# Minibinder design against a GST N-terminal domain-containing protein

The binder covers a surface of the GST N-terminal domain-containing protein made of loops and adjoining parts of helices. A tryptophan and nearby tyrosines offer aromatic rings to pack against, serines and a histidine offer hydrogen bonds, and a run of aspartates forms an acidic patch.

Target sequence: MGRSTEMVLYQAEWCSYCARVRKKMTDLLLDYKTVNVPYSHAERHEVKAASGQTSIPVLVDGDVVLDDDDDIIPYLERKYGAGAQAAS

Starting binder, 94 residues: MLEELKERFEKLAEEEGDEEYKKYLEEVLEAAENKEKAEKMSDKKAQQAAAEILFAMGVKPPEMSEEEKEEFLEKVKENLPEKLVEAVEEVLFS

Helix 4 of the binder supplies much of the starting interface through K44, Q47, Q48, A51, E52 and F55. Helices 1 and 2 meet the target loop around H41 and A42, while helix 6 reaches target W14 and Y39. Nothing here has been assayed: all structures and effects on binding are model predictions. Each candidate carries replacements chosen by a script and applied to the current lead, the best design so far.

1. Binder K44L makes the modelled interaction much weaker than in the starting design. The lysine, on helix 4, lies against target Y17 and forms salt bridges with target D68, D69 and D70. The leucine variant cannot be placed reliably on the target, plausibly because nothing at this position now complements the acidic patch.

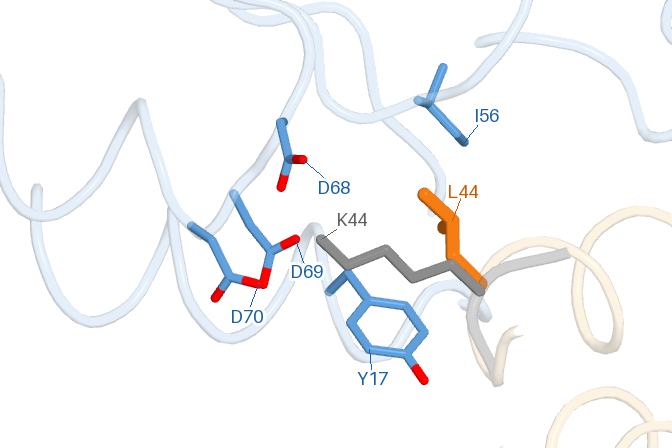
Binder K44L laid onto the earlier design's pose, with the old side chain gray, the new one orange, and target Y17, I56, D68, D69 and D70 blue. The close-ups each come from a single predicted structure, whose polar contacts are dashed; the description keeps to bonds found in a majority of the models.

2. With A51V on helix 4, the binder is predicted to bind far worse. The alanine's methyl group nestles against target W14 and Y39. No dependable binding mode emerges with valine, which suggests that its branched side chain needs more room than these rings allow.

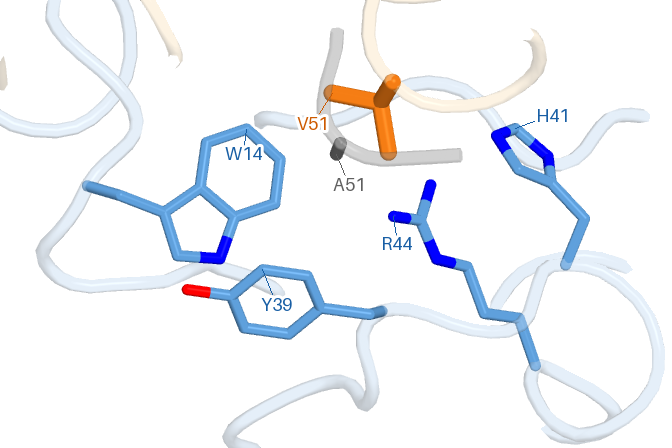
Binder A51V with target W14, Y39, H41 and R44.

3. This candidate combines Y24N on helix 2 with V91M on helix 6, and the modelled interaction gets much weaker. Binder Y24 normally rests on target H41 and hydrogen-bonds to it, while V91 touches target W14 and Y39. Asparagine gives up the ring, and methionine is longer and more flexible than valine. The variant's placement is uncertain, and the effects cannot be separated.

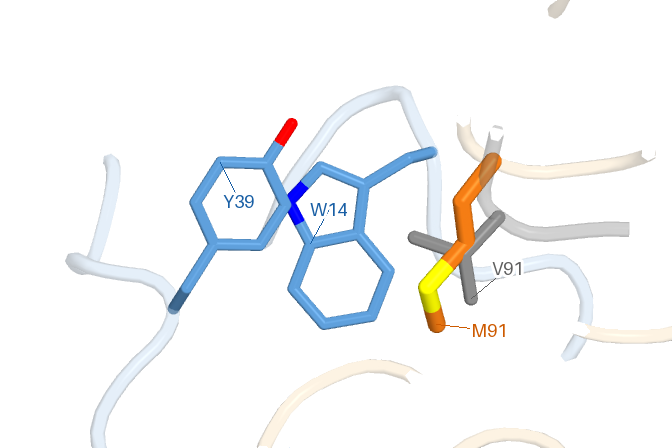
Binder V91M with target W14 and Y39.

4. The replacement E52A on helix 4 sharply weakens the modelled interaction. The glutamate lies against target S40 and hydrogen-bonds to it and to the backbone of target H41. An alanine side chain cannot make such bonds, which may be why the model finds no convincing complex. The starting design remains the current lead.

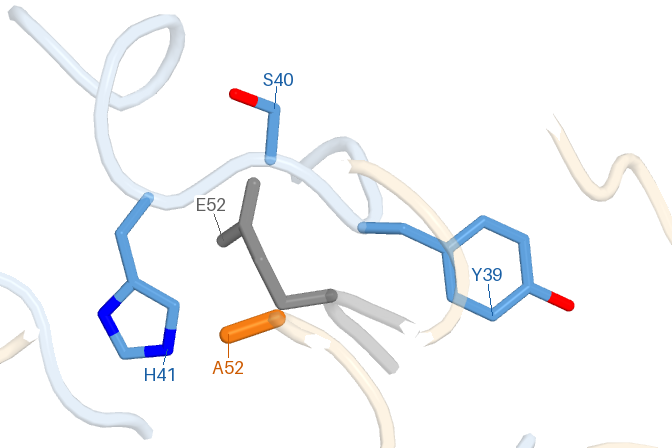
Binder E52A with target Y39, S40 and H41.

5. Carrying E16K on helix 1, the binder is predicted to bind better. Lysine touches target A42 just as glutamate does, so the contacts do not explain the gain. One possibility is that a positive charge is more comfortable near target E43, although no salt bridge appears. E16K is carried forward in the current lead.

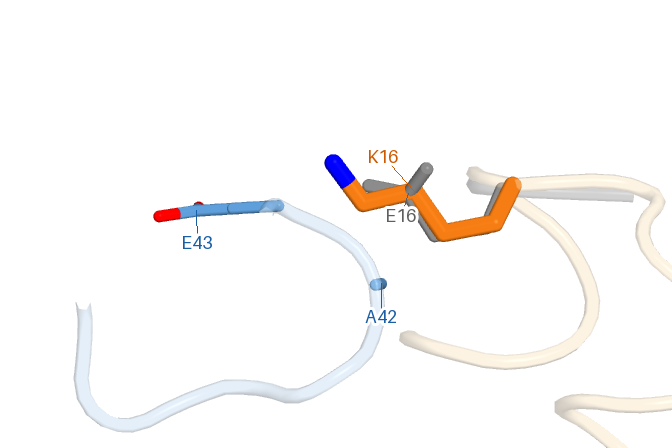
Binder E16K with target A42 and E43.

6. With Q48E on helix 4, the modelled interaction gets stronger. In the current lead, the glutamine hydrogen-bonds to target H41 and R44 and sits against target H41 and S55. Glutamate keeps that packing and the H41 bond, forms a salt bridge with R44, and accepts a hydrogen bond from the backbone of target I56. Binder Q47 also gains a bond to the backbone of target S16. Adding a complementary charge with almost no change of shape is the likely benefit, and Q48E is kept.

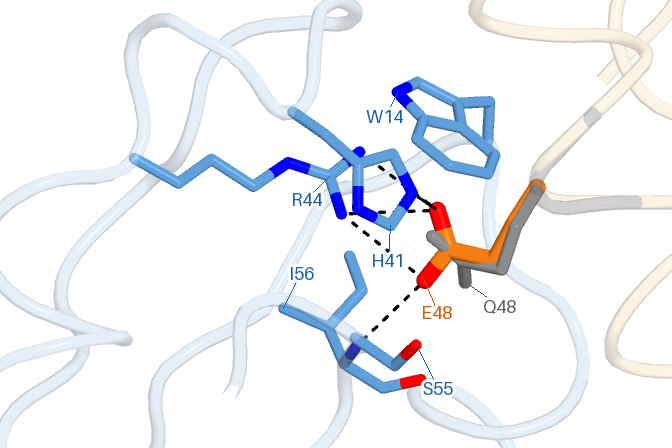
Binder Q48E with target W14, H41, R44, S55 and I56.

7. P62I in a binder loop and V91L on helix 6 together give a candidate predicted to bind far worse. The proline only grazes target Y39, and isoleucine makes no lasting contact. Leucine keeps the valine's contact with target W14 but loses Y39, and binder S94 comes away from W14. A poorer fit against these rings is a reasonable inference, though removing proline could also alter the loop.

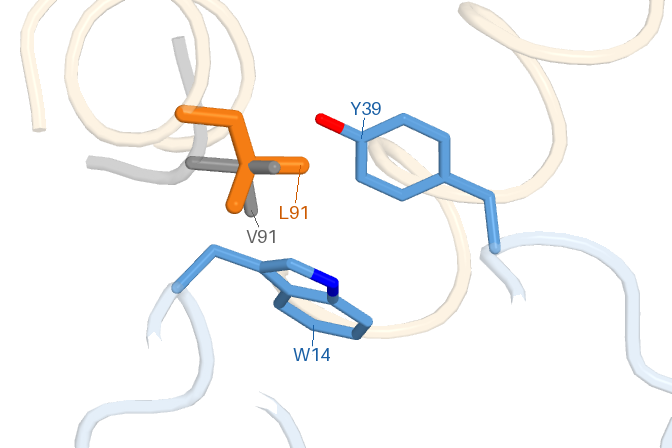
Binder V91L with target W14 and Y39.

8. Binder N34D leaves the modelled interaction about the same. This loop position has no persistent contact with the target as either asparagine or aspartate, so the added charge seems to have no partner. The current lead keeps N34.

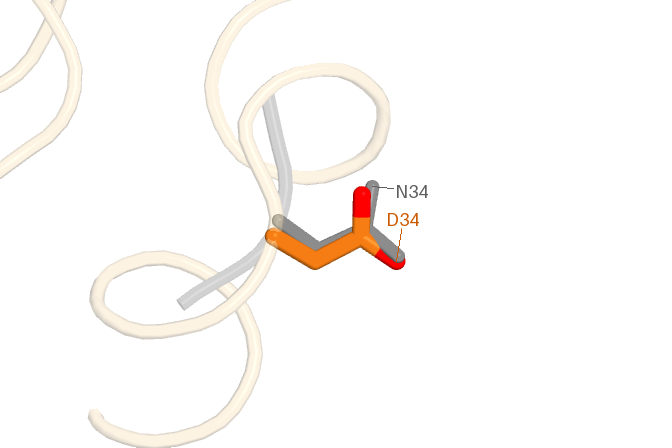
Binder N34D, with no target residue close enough to be drawn.

9. When the binder takes V91A, the modelled interaction gets much weaker. Valine reaches target W14 and Y39, whereas alanine only brushes W14. A new backbone hydrogen bond between binder K44 and target Y17 does not make up the difference. This single replacement shows that the position matters in its own right, probably because valine's methyl groups cover the aromatic surface.

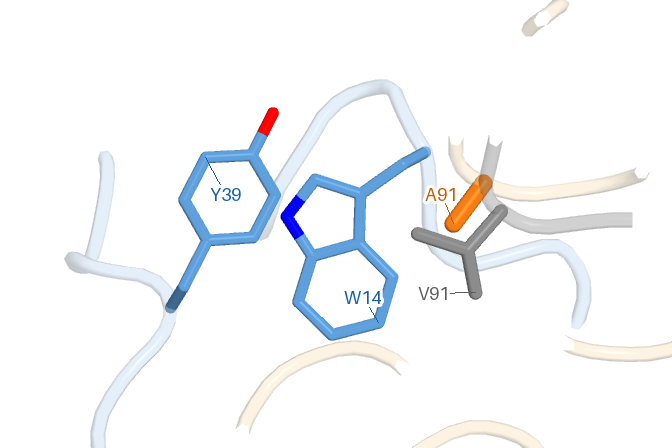
Binder V91A with target W14 and Y39.

10. The A51D candidate is predicted to bind far worse. Alanine fits against target W14 and Y39, but with aspartate the binder has no trustworthy position on the target. A larger, charged group would have to shed water to sit by those rings, so both size and polarity probably count against it.

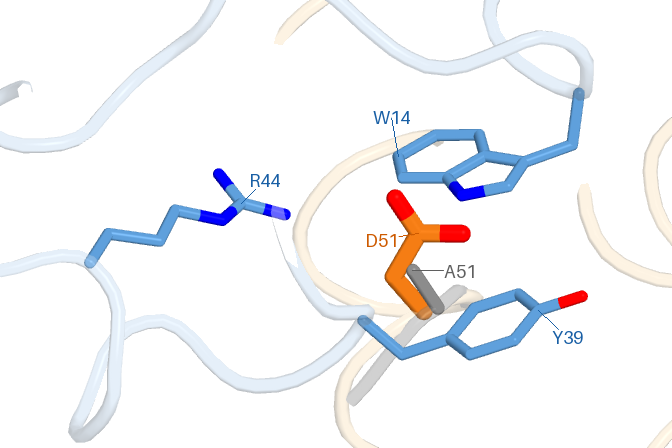
Binder A51D laid onto the earlier design's pose, with target W14, Y39 and R44.

11. Pairing Y21H on helix 2 with K44L greatly weakens the modelled interaction. Histidine still touches target H41 and A42 but lacks the tyrosine's hydrogen bond to target S40. Leucine stays against target Y17 without the salt bridges to D68, D69 and D70. Binder Q47 also loses contact with target W14, and binder V91 with target Y39. Candidate 1 suggests that K44L could be enough to cause the drop, leaving the cost of Y21H unknown.

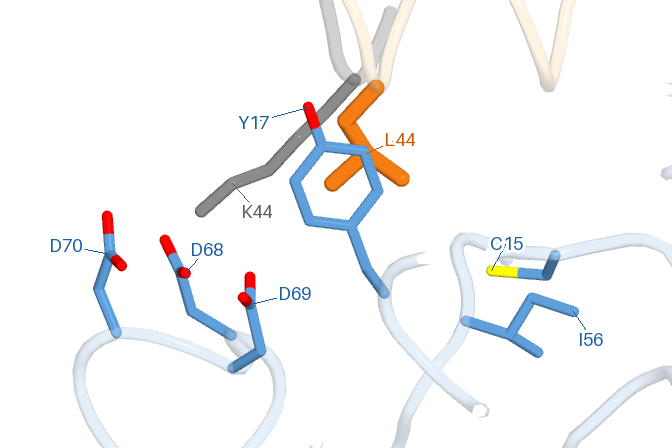
Binder K44L with target C15, Y17, I56, D68, D69 and D70.

12. With Y24S, the binder is predicted to bind worse. Tyrosine gives target H41 a ring to lie against and a hydrogen bond, while serine appears too short to reach it. Binder K44 picks up a backbone hydrogen bond with target Y17, but the net effect is still a loss, and the current lead retains Y24.

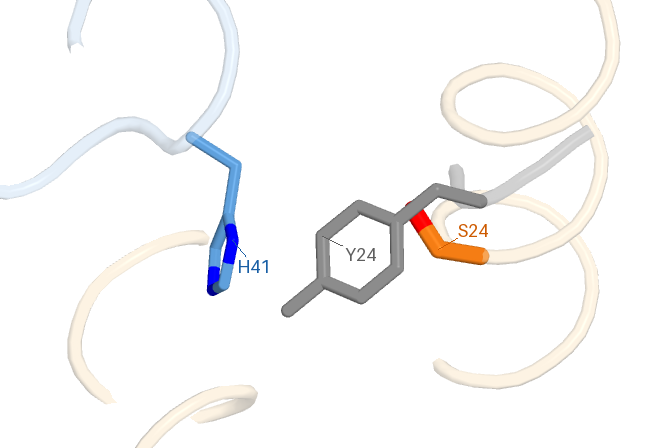
Binder Y24S with target H41.

13. E52D on helix 4 comes with P61S in a binder loop, and the modelled interaction gets much weaker. The shorter aspartate keeps the bond to the backbone of target H41 and now leans on that residue, but loses the packing and hydrogen bond with target S40. Serine only skims target Y39, where proline sits against it, and binder L54 gains contact with that ring. Either replacement, or both, may be responsible.

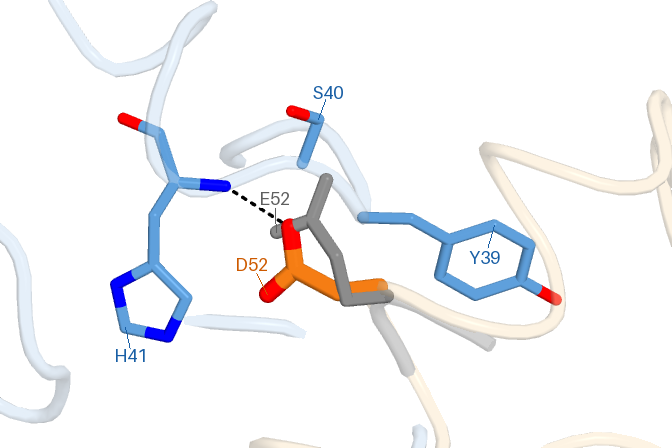
Binder E52D with target Y39, S40 and H41.

14. Predicted binding is essentially unchanged by E89S. Although this position shares helix 6 with binder V91, neither glutamate nor serine engages the target consistently, which probably explains the tolerance. The replacement is not carried forward.

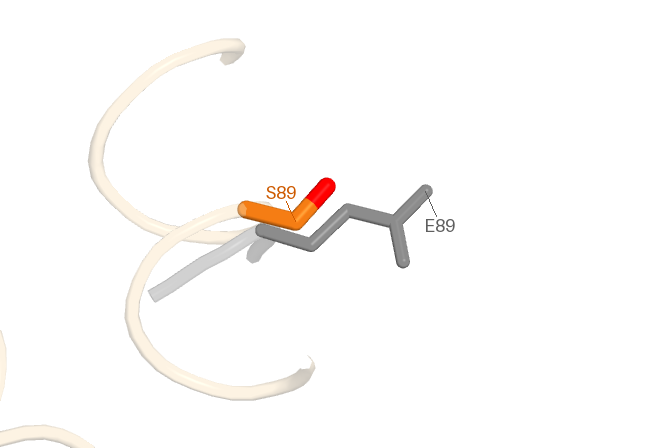
Binder E89S, with no target residue near enough to be drawn.

15. A51V, now in a binder containing E16K and Q48E, makes the modelled interaction much weaker. This time the complex can be examined, and valine touches target W14 and Y39 as alanine does. However, binder Q47 loses its bond to the backbone of target S16, and binder V91 separates from target Y39. The extra bulk seems to keep its own contacts at the expense of those around it.

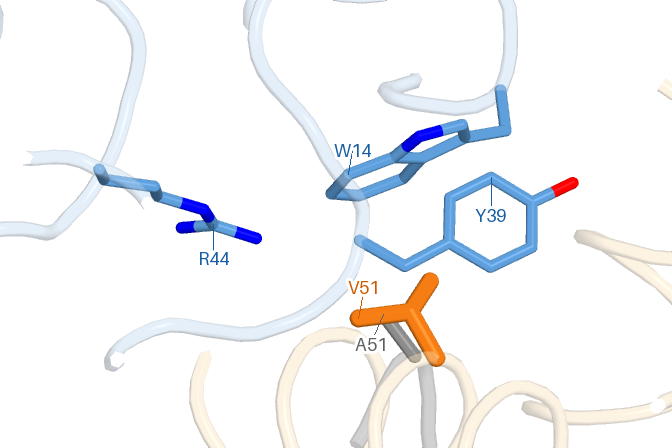
Binder A51V with target W14, Y39 and R44.

16. A candidate with D43A and F55H, both on helix 4, is predicted to bind better. Binder position 43 has only glancing contact with target Y17 before and after. Histidine keeps the phenylalanine's contact with target S40 but no longer touches target E43. These contacts do not explain the gain. Removing a negative charge from the helix that meets the acidic patch might help, as might a more polar ring beside the target loop, but neither is tested alone. Both replacements join the current lead.

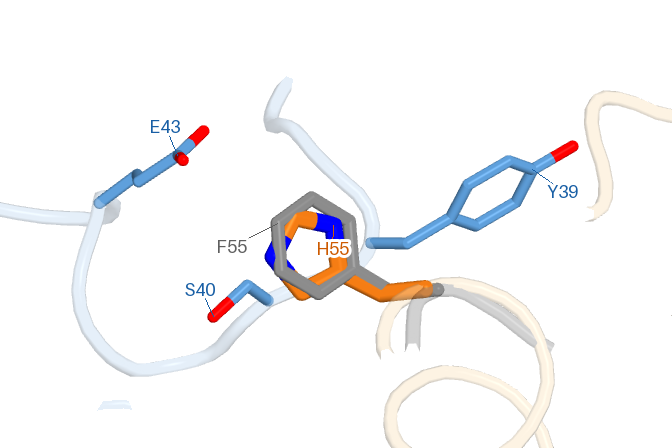
Binder F55H with target Y39, S40 and E43.

17. With A43L and E48R together, the modelled interaction gets much weaker. Leucine, like alanine, scarcely reaches target Y17. Arginine still lies against target H41 but loses the glutamate's hydrogen bonds to H41 and the I56 backbone, its contact with target S55, and its salt bridge with target R44. Binder Q47 also loses its bond to the target S16 backbone. Placing a long, positive side chain by R44 is the likelier cause, though a contribution from A43L cannot be excluded.

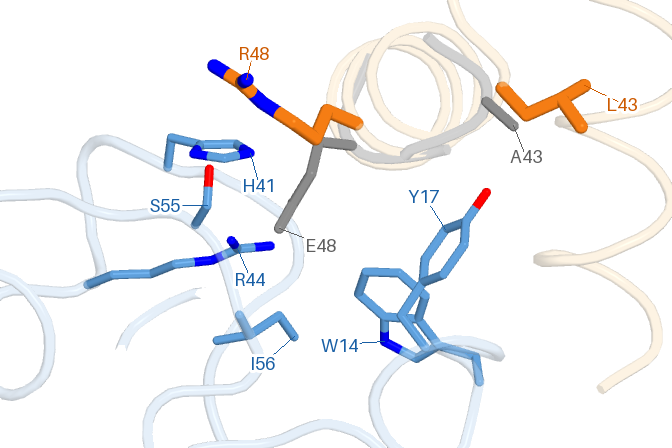
Binder E48R and A43L with target W14, Y17, H41, R44, S55 and I56.

18. The E52Q binder is predicted to bind worse. Glutamine preserves the hydrogen bond to the backbone of target H41 but neither bonds to target S40 nor rests against it. Since the shorter aspartate in candidate 13 also loses S40, holding this loop appears to take both the charge and the reach of glutamate.

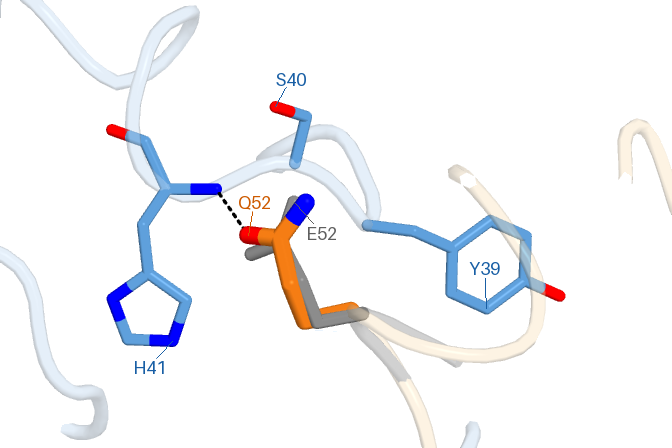
Binder E52Q with target Y39, S40 and H41.

The best design overall is candidate 16, which carries E16K, D43A, Q48E and F55H. It is predicted to bind far better than the starting design, and its interface is modelled with confidence.

Final binder sequence: MLEELKERFEKLAEEKGDEEYKKYLEEVLEAAENKEKAEKMSAKKAQEAAAEILHAMGVKPPEMSEEEKEEFLEKVKENLPEKLVEAVEEVLFS

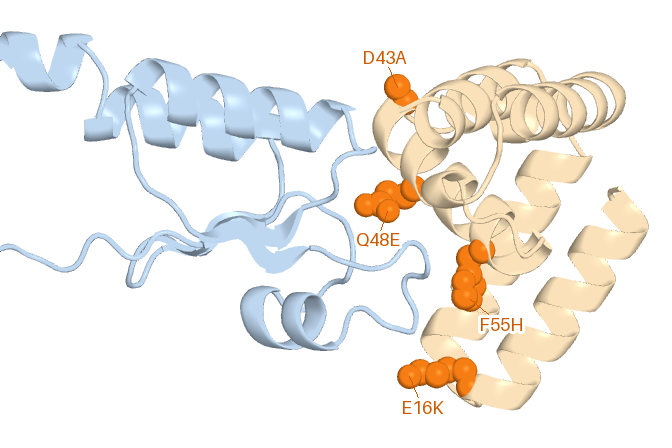
The whole final complex, with the target pale blue, the binder pale orange, and the side chains changed by E16K, D43A, Q48E and F55H as orange spheres.

The predictions favor a binder whose helix 4 matches the target's charges locally: lysine at binder position 44 beside target D68 and D69, and glutamate at binder position 48 beside target R44 and the I56 backbone. At target S40 and H41, they favor glutamate at binder position 52, supported by tyrosine at 24. Binder Q47, which lies against target W14, C15 and Y17 and bonds to S16, also carries the interface, as do binder Y21 and the salt bridge from binder E20 to target K48, though none of these is tested alone.

Against target W14 and Y39, the preference is for nonpolar side chains of closely matched size, with alanine at binder position 51 and valine at 91. Binder K16 and the pairing of A43 with H55 are also favored, for less certain reasons. The changes to avoid in the binder are added bulk or charge at 51, a smaller side chain at 24 or 91, loss of the positive charge at 44, and loss of the negative charge at 52. Paired replacements also caution against a larger residue at 91, a shorter acid at 52 and a positive charge at 48.